# Reading a nanobody interface, one substitution at a time

The target is a DUF1292 domain-containing protein from Halothiobacillus.

Target sequence: MTMASKILSIMPADDWYALISDEDEGIGYEPLTCFALVQTEEEGVLSTEVRPMVWADTAVMFADEIEGFMDLERIEEIGDDDDFDLDEEEQ

Starting nanobody, numbered sequentially along the chain: EVQLVESGGGLVQPGGSLTLSCAASGFPVSRALMAWYRQAPGKKRELVAFILVSGKRKYMDSVKGRFTISRDNAKNSVYLQMNSLRAEDTAVYYCAAVTPQQAFQSWGQGTLVTVSS

Predicted structure:
């Protein structure tokens, strides 16, 4: 019996990126389109999980299904005049 | 313009240690994913270790516990501490950098590590 799944809702993923390793280009960042709440049914048992989604050429895809997917990272945009000097010393 | 310069390679006996260095210019290493790759003769280049912008570190299984990646933002440099070296660690080691604003990975010239009796 094949696993069945459907998207119940989507959520913002601002500043989130999928890390995807490509054999020719190396590691790259792909911005997420959204997070999706996905319901999966296997043998009559329902489960839900939040999964990351990216735009991949012609389609929105689950990032964790892309060959070479490694991790997610949130990278806040840093303004030129925002707390720059404090980050160098405290972190 | 982005530049990455690796150094610290050399000949070492099995069980020995080396520290590789990667000096970066043209961008702050604190804002990039920094990675070490290696390529042995006749083999494909493979990812060894990387450090995320957040500081999270990841390693391939065969080097976990033996290699440590680190970053020094003040010197704009990244390091790979290699301990308990084995013959299969023999390769040219490359430093690489990628940022969300760049769609491609920048590469250094490489530094040769030879592990031999």
């Amino acid at each position: 019996m094949t696993m069945a799944s459907k998207i119940l809702s989507i959520m913002p993923a601002d500043d989130w990126y999928a890390l995807i390793s490509d054999e020719d280009e190396g590691i790259g960042y792909e911005p997420l389109t959204c997070f999706a709440l996905v319901q999966t049914e296997e043998e009559g048992v329902l489960s839900t999980e939040v999964r990351p989604m990216v735009w991949a050429d012609t389609a929105v895809m689950f990032a964790d299904e892309i060959e070479g997917f490694m991790d997610l990272e949130r990278i806040e945009e840093i303004g030129d005049d925002d707390d720059f000097d404090l980050d160098e010393e405290e972190q | 313009e982005v530049q990455l310069v690796e150094s610290g390679g050399g000949l070492v006996q099995p069980g020995g240690s080396l520290t590789l260095s990667c000096a970066a210019s043209g961008f702050p290493v604190s804002r990039a994913l920094m990675a070490w790759y290696r390529q042995a003769p006749g083999k494909k280049r493979e990812l060894v270790a990387f450090i995320l912008v957040s500081g999270k570190r990841k390693y391939m299984d065969s080097v976990k516990g033996r290699f440590t990646i680190s970053r020094d933002n003040a010197k704009n440099s990244v390091y790979l501490q290699m301990n308990s070296l084995r013959a299969e660690d023999t390769a040219v080691y490359y430093c690489a950098a990628v940022t969300p604003q760049q769609a491609f990975q920048s590469w250094g010239q490489g530094t040769l590590v030879t592990v031999s009796s």

Every structure and outcome here is a computed prediction, not a laboratory measurement.

## The CDR3 loop

What does V98T do in the binder's CDR3? It ranks about level with the starting design, which remains the parent, the best design so far. Valine rests against target Y29. The similarly shaped threonine keeps that contact and adds a hydrogen bond to the backbone of target I27, to no evident benefit.

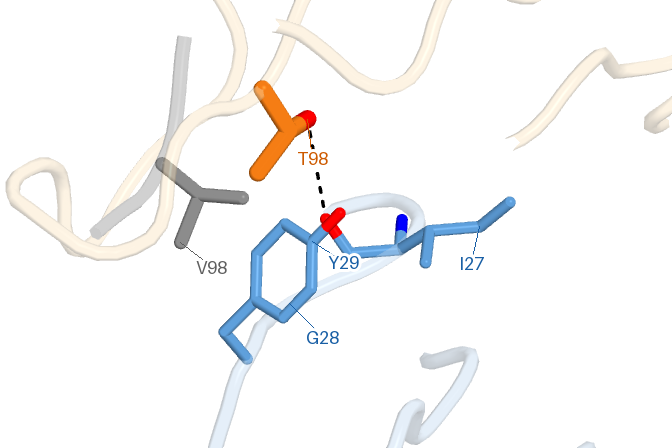
V98T beside target I27, G28 and Y29, with the old side chain gray, the new one orange and target residues blue. Dashes in these pictures mark polar contacts in a single prediction; the discussion ignores those that don't recur across predictions.

How does P100K, further along the loop, fare? The predicted effect is neutral. Proline touches target Y17, Y29 and I75, while lysine gives up Y29 and forms a salt bridge with target E77. Binder Y37, L47 and F50 also lose contacts, which may offset the new charge pair.

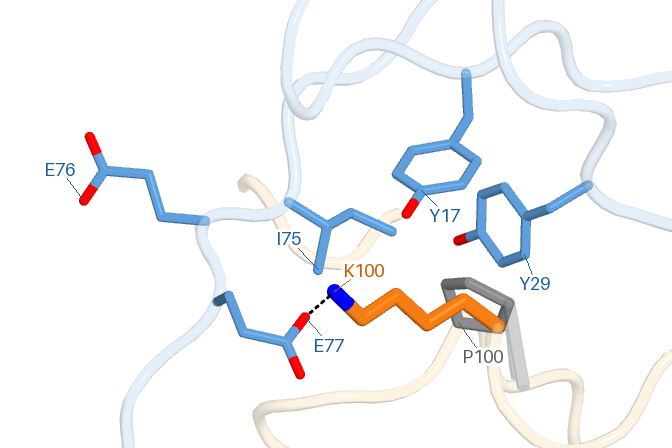
P100K among target Y17, Y29, I75 and E77.

What happens with V98P? The design ranks lower. No reliable pose emerges to show what becomes of the contact with target Y29. Proline restricts the backbone and lacks an amide hydrogen, so it may distort the base of CDR3.

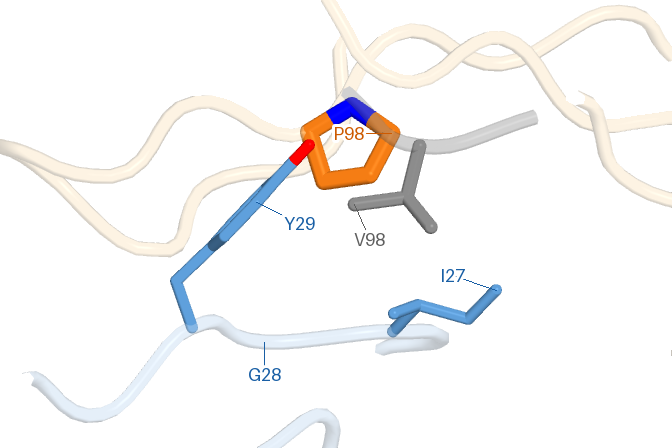
V98P near target I27, G28 and Y29.

Does Q105R, late in CDR3, change the ranking? Hardly at all. Glutamine lies against target G26 and hydrogen-bonds to the I27 backbone. Arginine instead makes a salt bridge and a backbone hydrogen bond with target E25, while binder V53 meets target I75. It looks like an even trade.

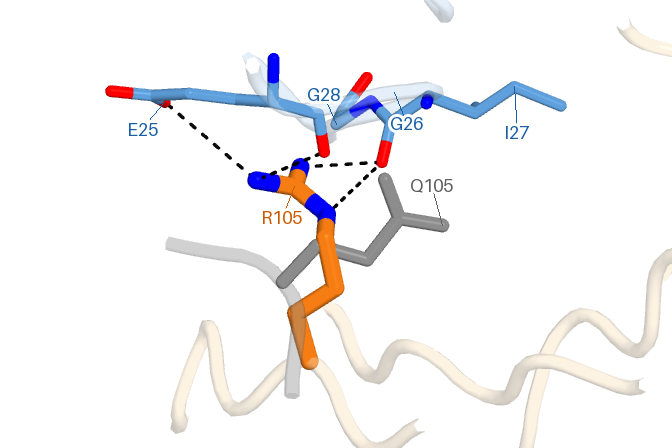
Q105R alongside target E25 through G28.

## Around the three CDRs

What does K56H do in CDR2? The ranking holds steady. Lysine forms a salt bridge with target D71, whereas histidine finds no lasting partner. The bridge seems dispensable, perhaps because binder K58 also pairs with D71.

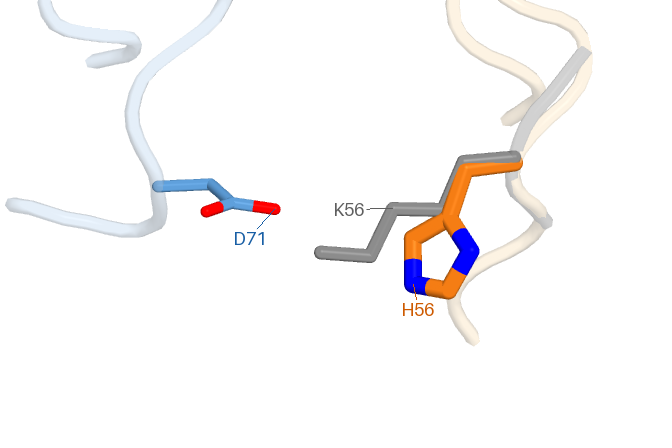
K56H beside target D71.

How does the same loop respond to L52D? This round ends about level too. Leucine nestles against target L19 and E73. Aspartate keeps only E73 and brings negative charge close to target D71 and E73. New packing, of binder F50 on target L19 and binder V53 on target I75, may compensate.

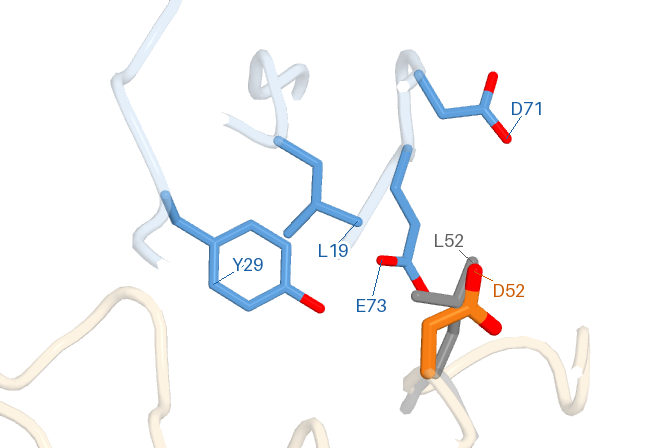
L52D among target L19, Y29, D71 and E73.

Does R31K matter in CDR1? The prediction barely moves. Arginine leans on target I78, while the shorter lysine makes no persistent contact, suggesting that this touch contributes little.

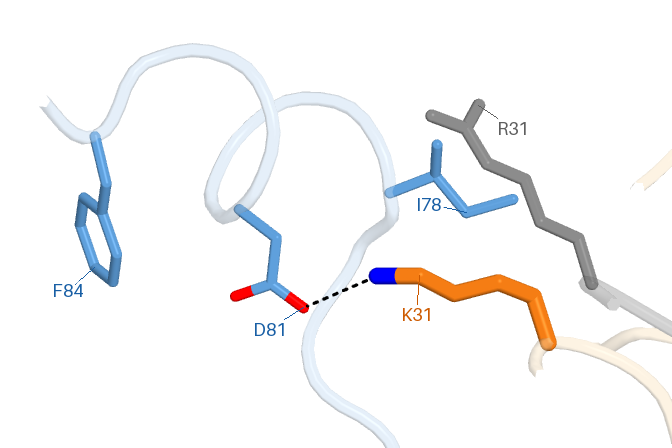
R31K with target I78, D81 and F84.

What comes of P100W in CDR3? It ranks alongside the parent. Tryptophan meets the same target Y17, Y29 and I75 as proline, and binder V98 picks up target I27. The site appears to accept a large ring without rewarding it.

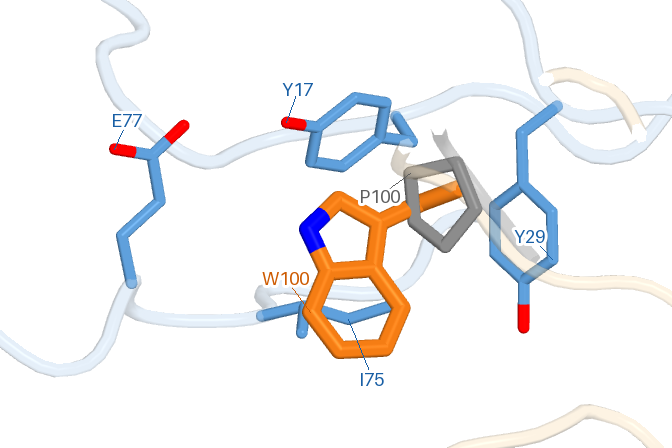
P100W among target Y17, Y29, I75 and E77.

And Q105D, in the same loop? The predicted effect is again neutral. Aspartate abandons glutamine's contacts with target G26 and I27, and binder L47 parts from target M70. The contacts do not explain why these losses are tolerated.

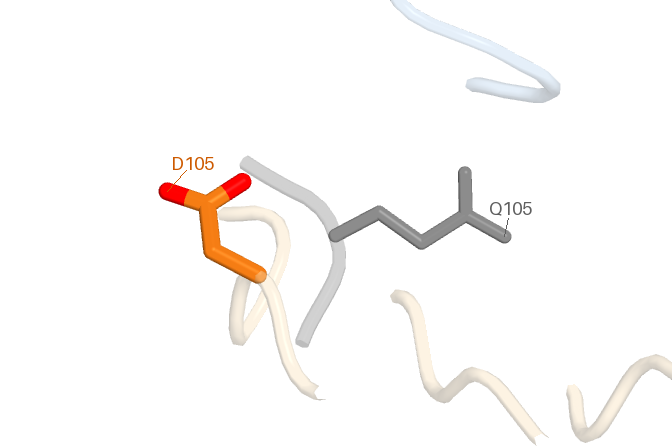
Q105D, with the old binder overlaid on the new pose and no target residue near enough to draw.

## CDR2 and the far end of CDR3

Where does L52M leave the design? It ranks higher and becomes the parent. Methionine keeps leucine's contacts with target L19 and E73 and also reaches D71. Binder K58 gains a hydrogen bond to the backbone of target M70, although binder L47 loses target I27 and M70. A longer, flexible, uncharged side chain plausibly fits along this target strand better than leucine or aspartate.

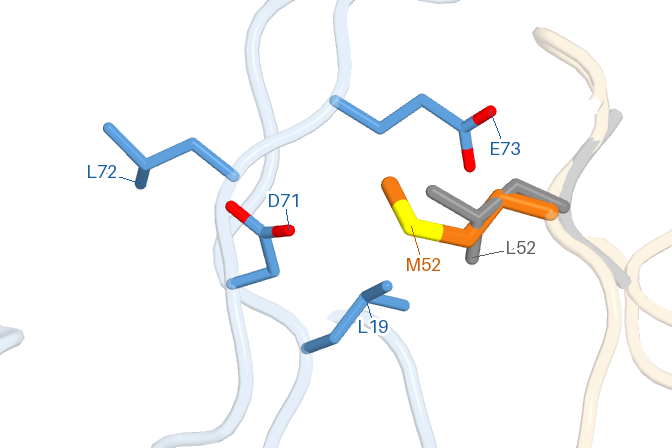
L52M beside target L19, D71, L72 and E73.

With M52 in place, what does F104R do in CDR3? The predicted effect is positive, and the substitution is carried forward. Phenylalanine has no stable target contact, and arginine only grazes target E25. The pose shifts, however, bringing binder L47 back against target I27 and M70, and binder Q105 against target G26. The gain may come from this resettling, or from positive charge near an acidic stretch.

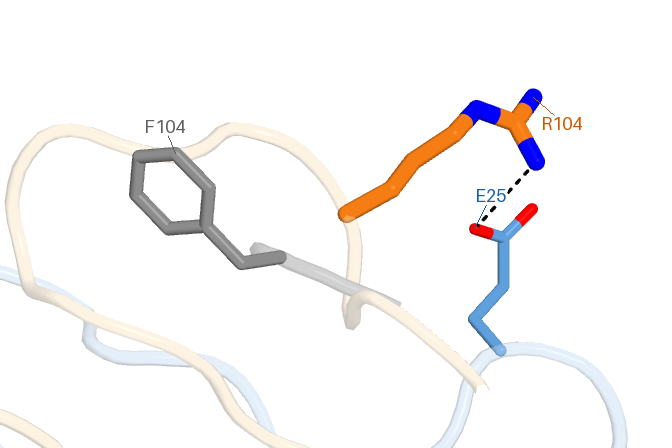
F104R near target E25, with the old binder overlaid on the new pose.

How does R57Q in CDR2 compare? It ranks about the same, so the parent stands. Arginine's contact with Q91, at the target's very end, disappears, and glutamine finds no substitute. Binder R45 gains a hydrogen bond to the backbone of target D24, while binder L47 loses target M70. These changes may be minor or may cancel.

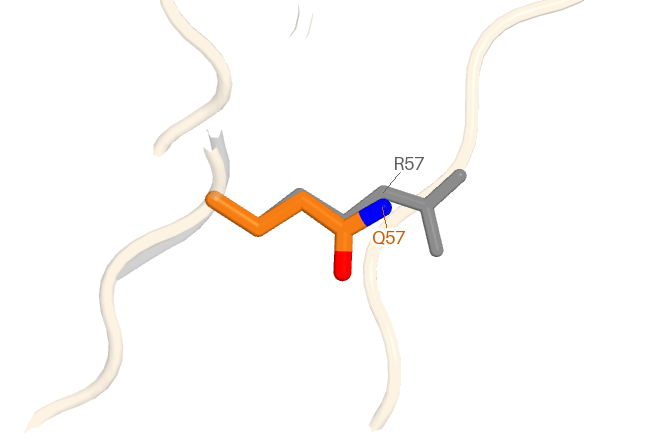
R57Q, with the old binder superimposed on the new pose and no target residue within drawing range.

What about Q105M in CDR3? The design moves up the ranking and takes over as parent. Methionine lies against target G26 and I27 as glutamine does, but gives up the hydrogen bond to the I27 backbone. Meanwhile, binder R45 bonds to the backbone of target D24. That bond also appears with R57Q without a gain, so nonpolar packing at position 105 is the likelier explanation.

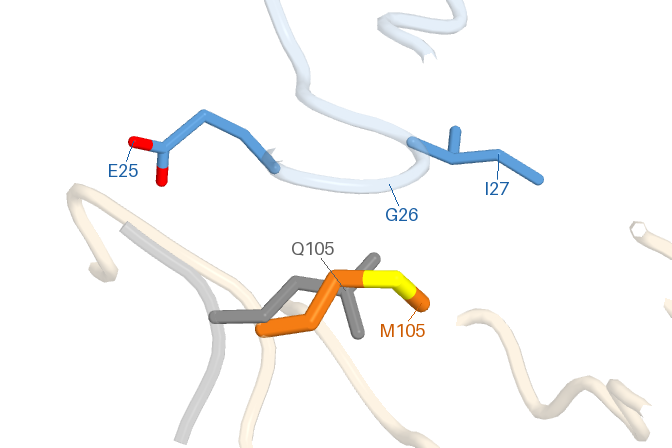
Q105M alongside target E25, G26 and I27.

What if M52L now returns leucine to CDR2? The predicted effect is negative, and methionine stays. Leucine still touches target L19 and E73 but no longer reaches D71, and new packing between binder R104 and target E25 does not make up the difference. This round supports the idea that methionine's reach matters.

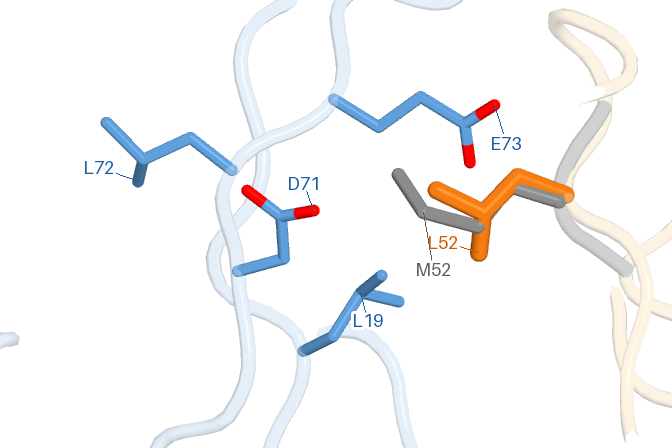
M52L beside target L19, D71, L72 and E73.

Does R57I make a difference in that loop? The ranking is essentially unchanged, and arginine is kept. In the current parent, R57 has no lasting contact with the target, and neither does isoleucine, consistent with a peripheral position.

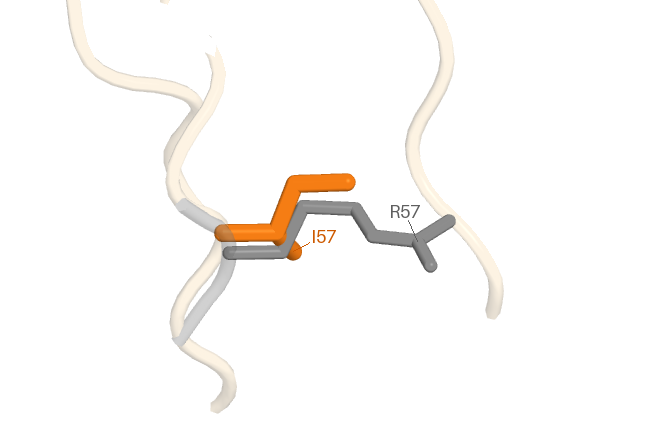
R57I, with no target residue close enough to show.

## The surface around target Y29

How does L33W play out in CDR1? It ranks far lower and is set aside. Tryptophan touches the same target L19, I27 and Y29 as leucine, and binder V98 gains target I27. Yet the binder's framework loses the hydrogen bonds from Y37 and R45 to the target backbone, along with the salt bridge from K44 to target E23. The bulky ring probably wedges the framework away.

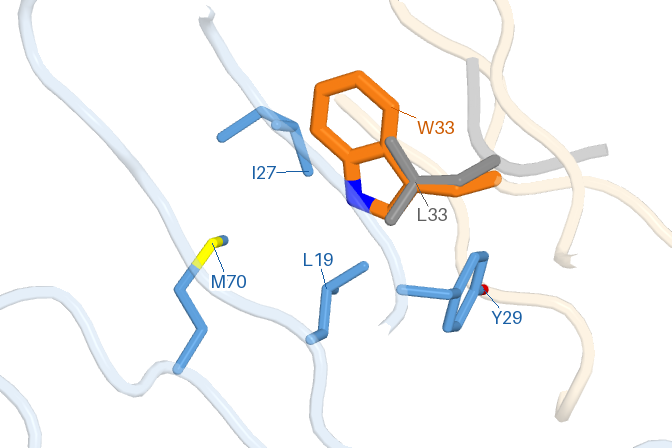
L33W among target L19, I27, Y29 and M70.

What follows from V98Y in CDR3? The predicted effect is strongly negative, so valine remains. Tyrosine keeps the contact with target Y29, hydrogen-bonds to its backbone and touches target G28, while binder S54 adds a hydrogen bond to target E73. However, binder P100 leaves target Y17 and I75 for I78. The larger side chain may push the loop out of place, a cost the added bonds do not repay.

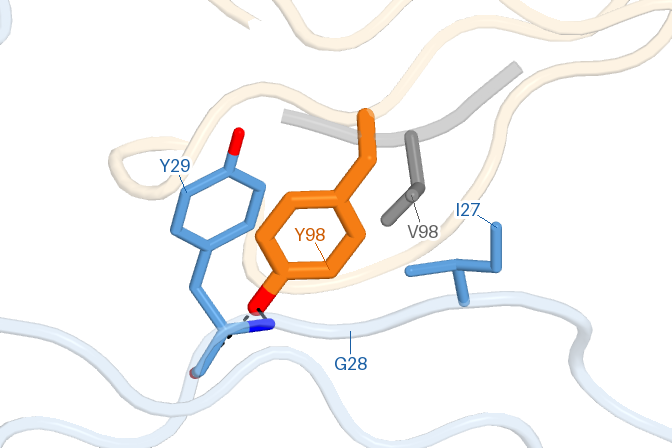
V98Y beside target I27, G28 and Y29.

## The interface as a whole

The best design carries L52M, F104R and Q105M. It ranks far higher than the start, and its interface is predicted with moderate confidence.

Final sequence: EVQLVESGGGLVQPGGSLTLSCAASGFPVSRALMAWYRQAPGKKRELVAFIMVSGKRKYMDSVKGRFTISRDNAKNSVYLQMNSLRAEDTAVYYCAAVTPQQARMSWGQGTLVTVSS

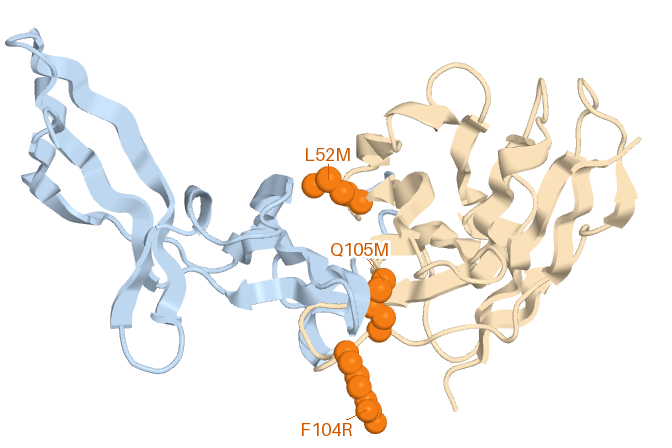
The final complex, with the target pale blue, the binder pale orange and side chains that differ from the start as orange spheres.

The predictions favor a binder that covers target L19, I27, Y29 and M70 with well-fitted nonpolar side chains. Binder L33 and V98 do best at modest size, with threonine tolerated at 98. Binder L47 and F50 add packing, and Y37, K44, R45, V53, S54 and K58 supply polar contacts, though none of these is tested by substitution.

Methionine is favored at binder position 52, against target L19, D71 and E73, and at 105, against target G26 and I27. Arginine is preferred to phenylalanine at 104, while binder positions 31, 56, 57 and 100 tolerate the substitutions tried. The predictions argue against large aromatics at 33 or 98, against proline at 98, and against counting on an extra hydrogen bond or salt bridge to improve a design by itself.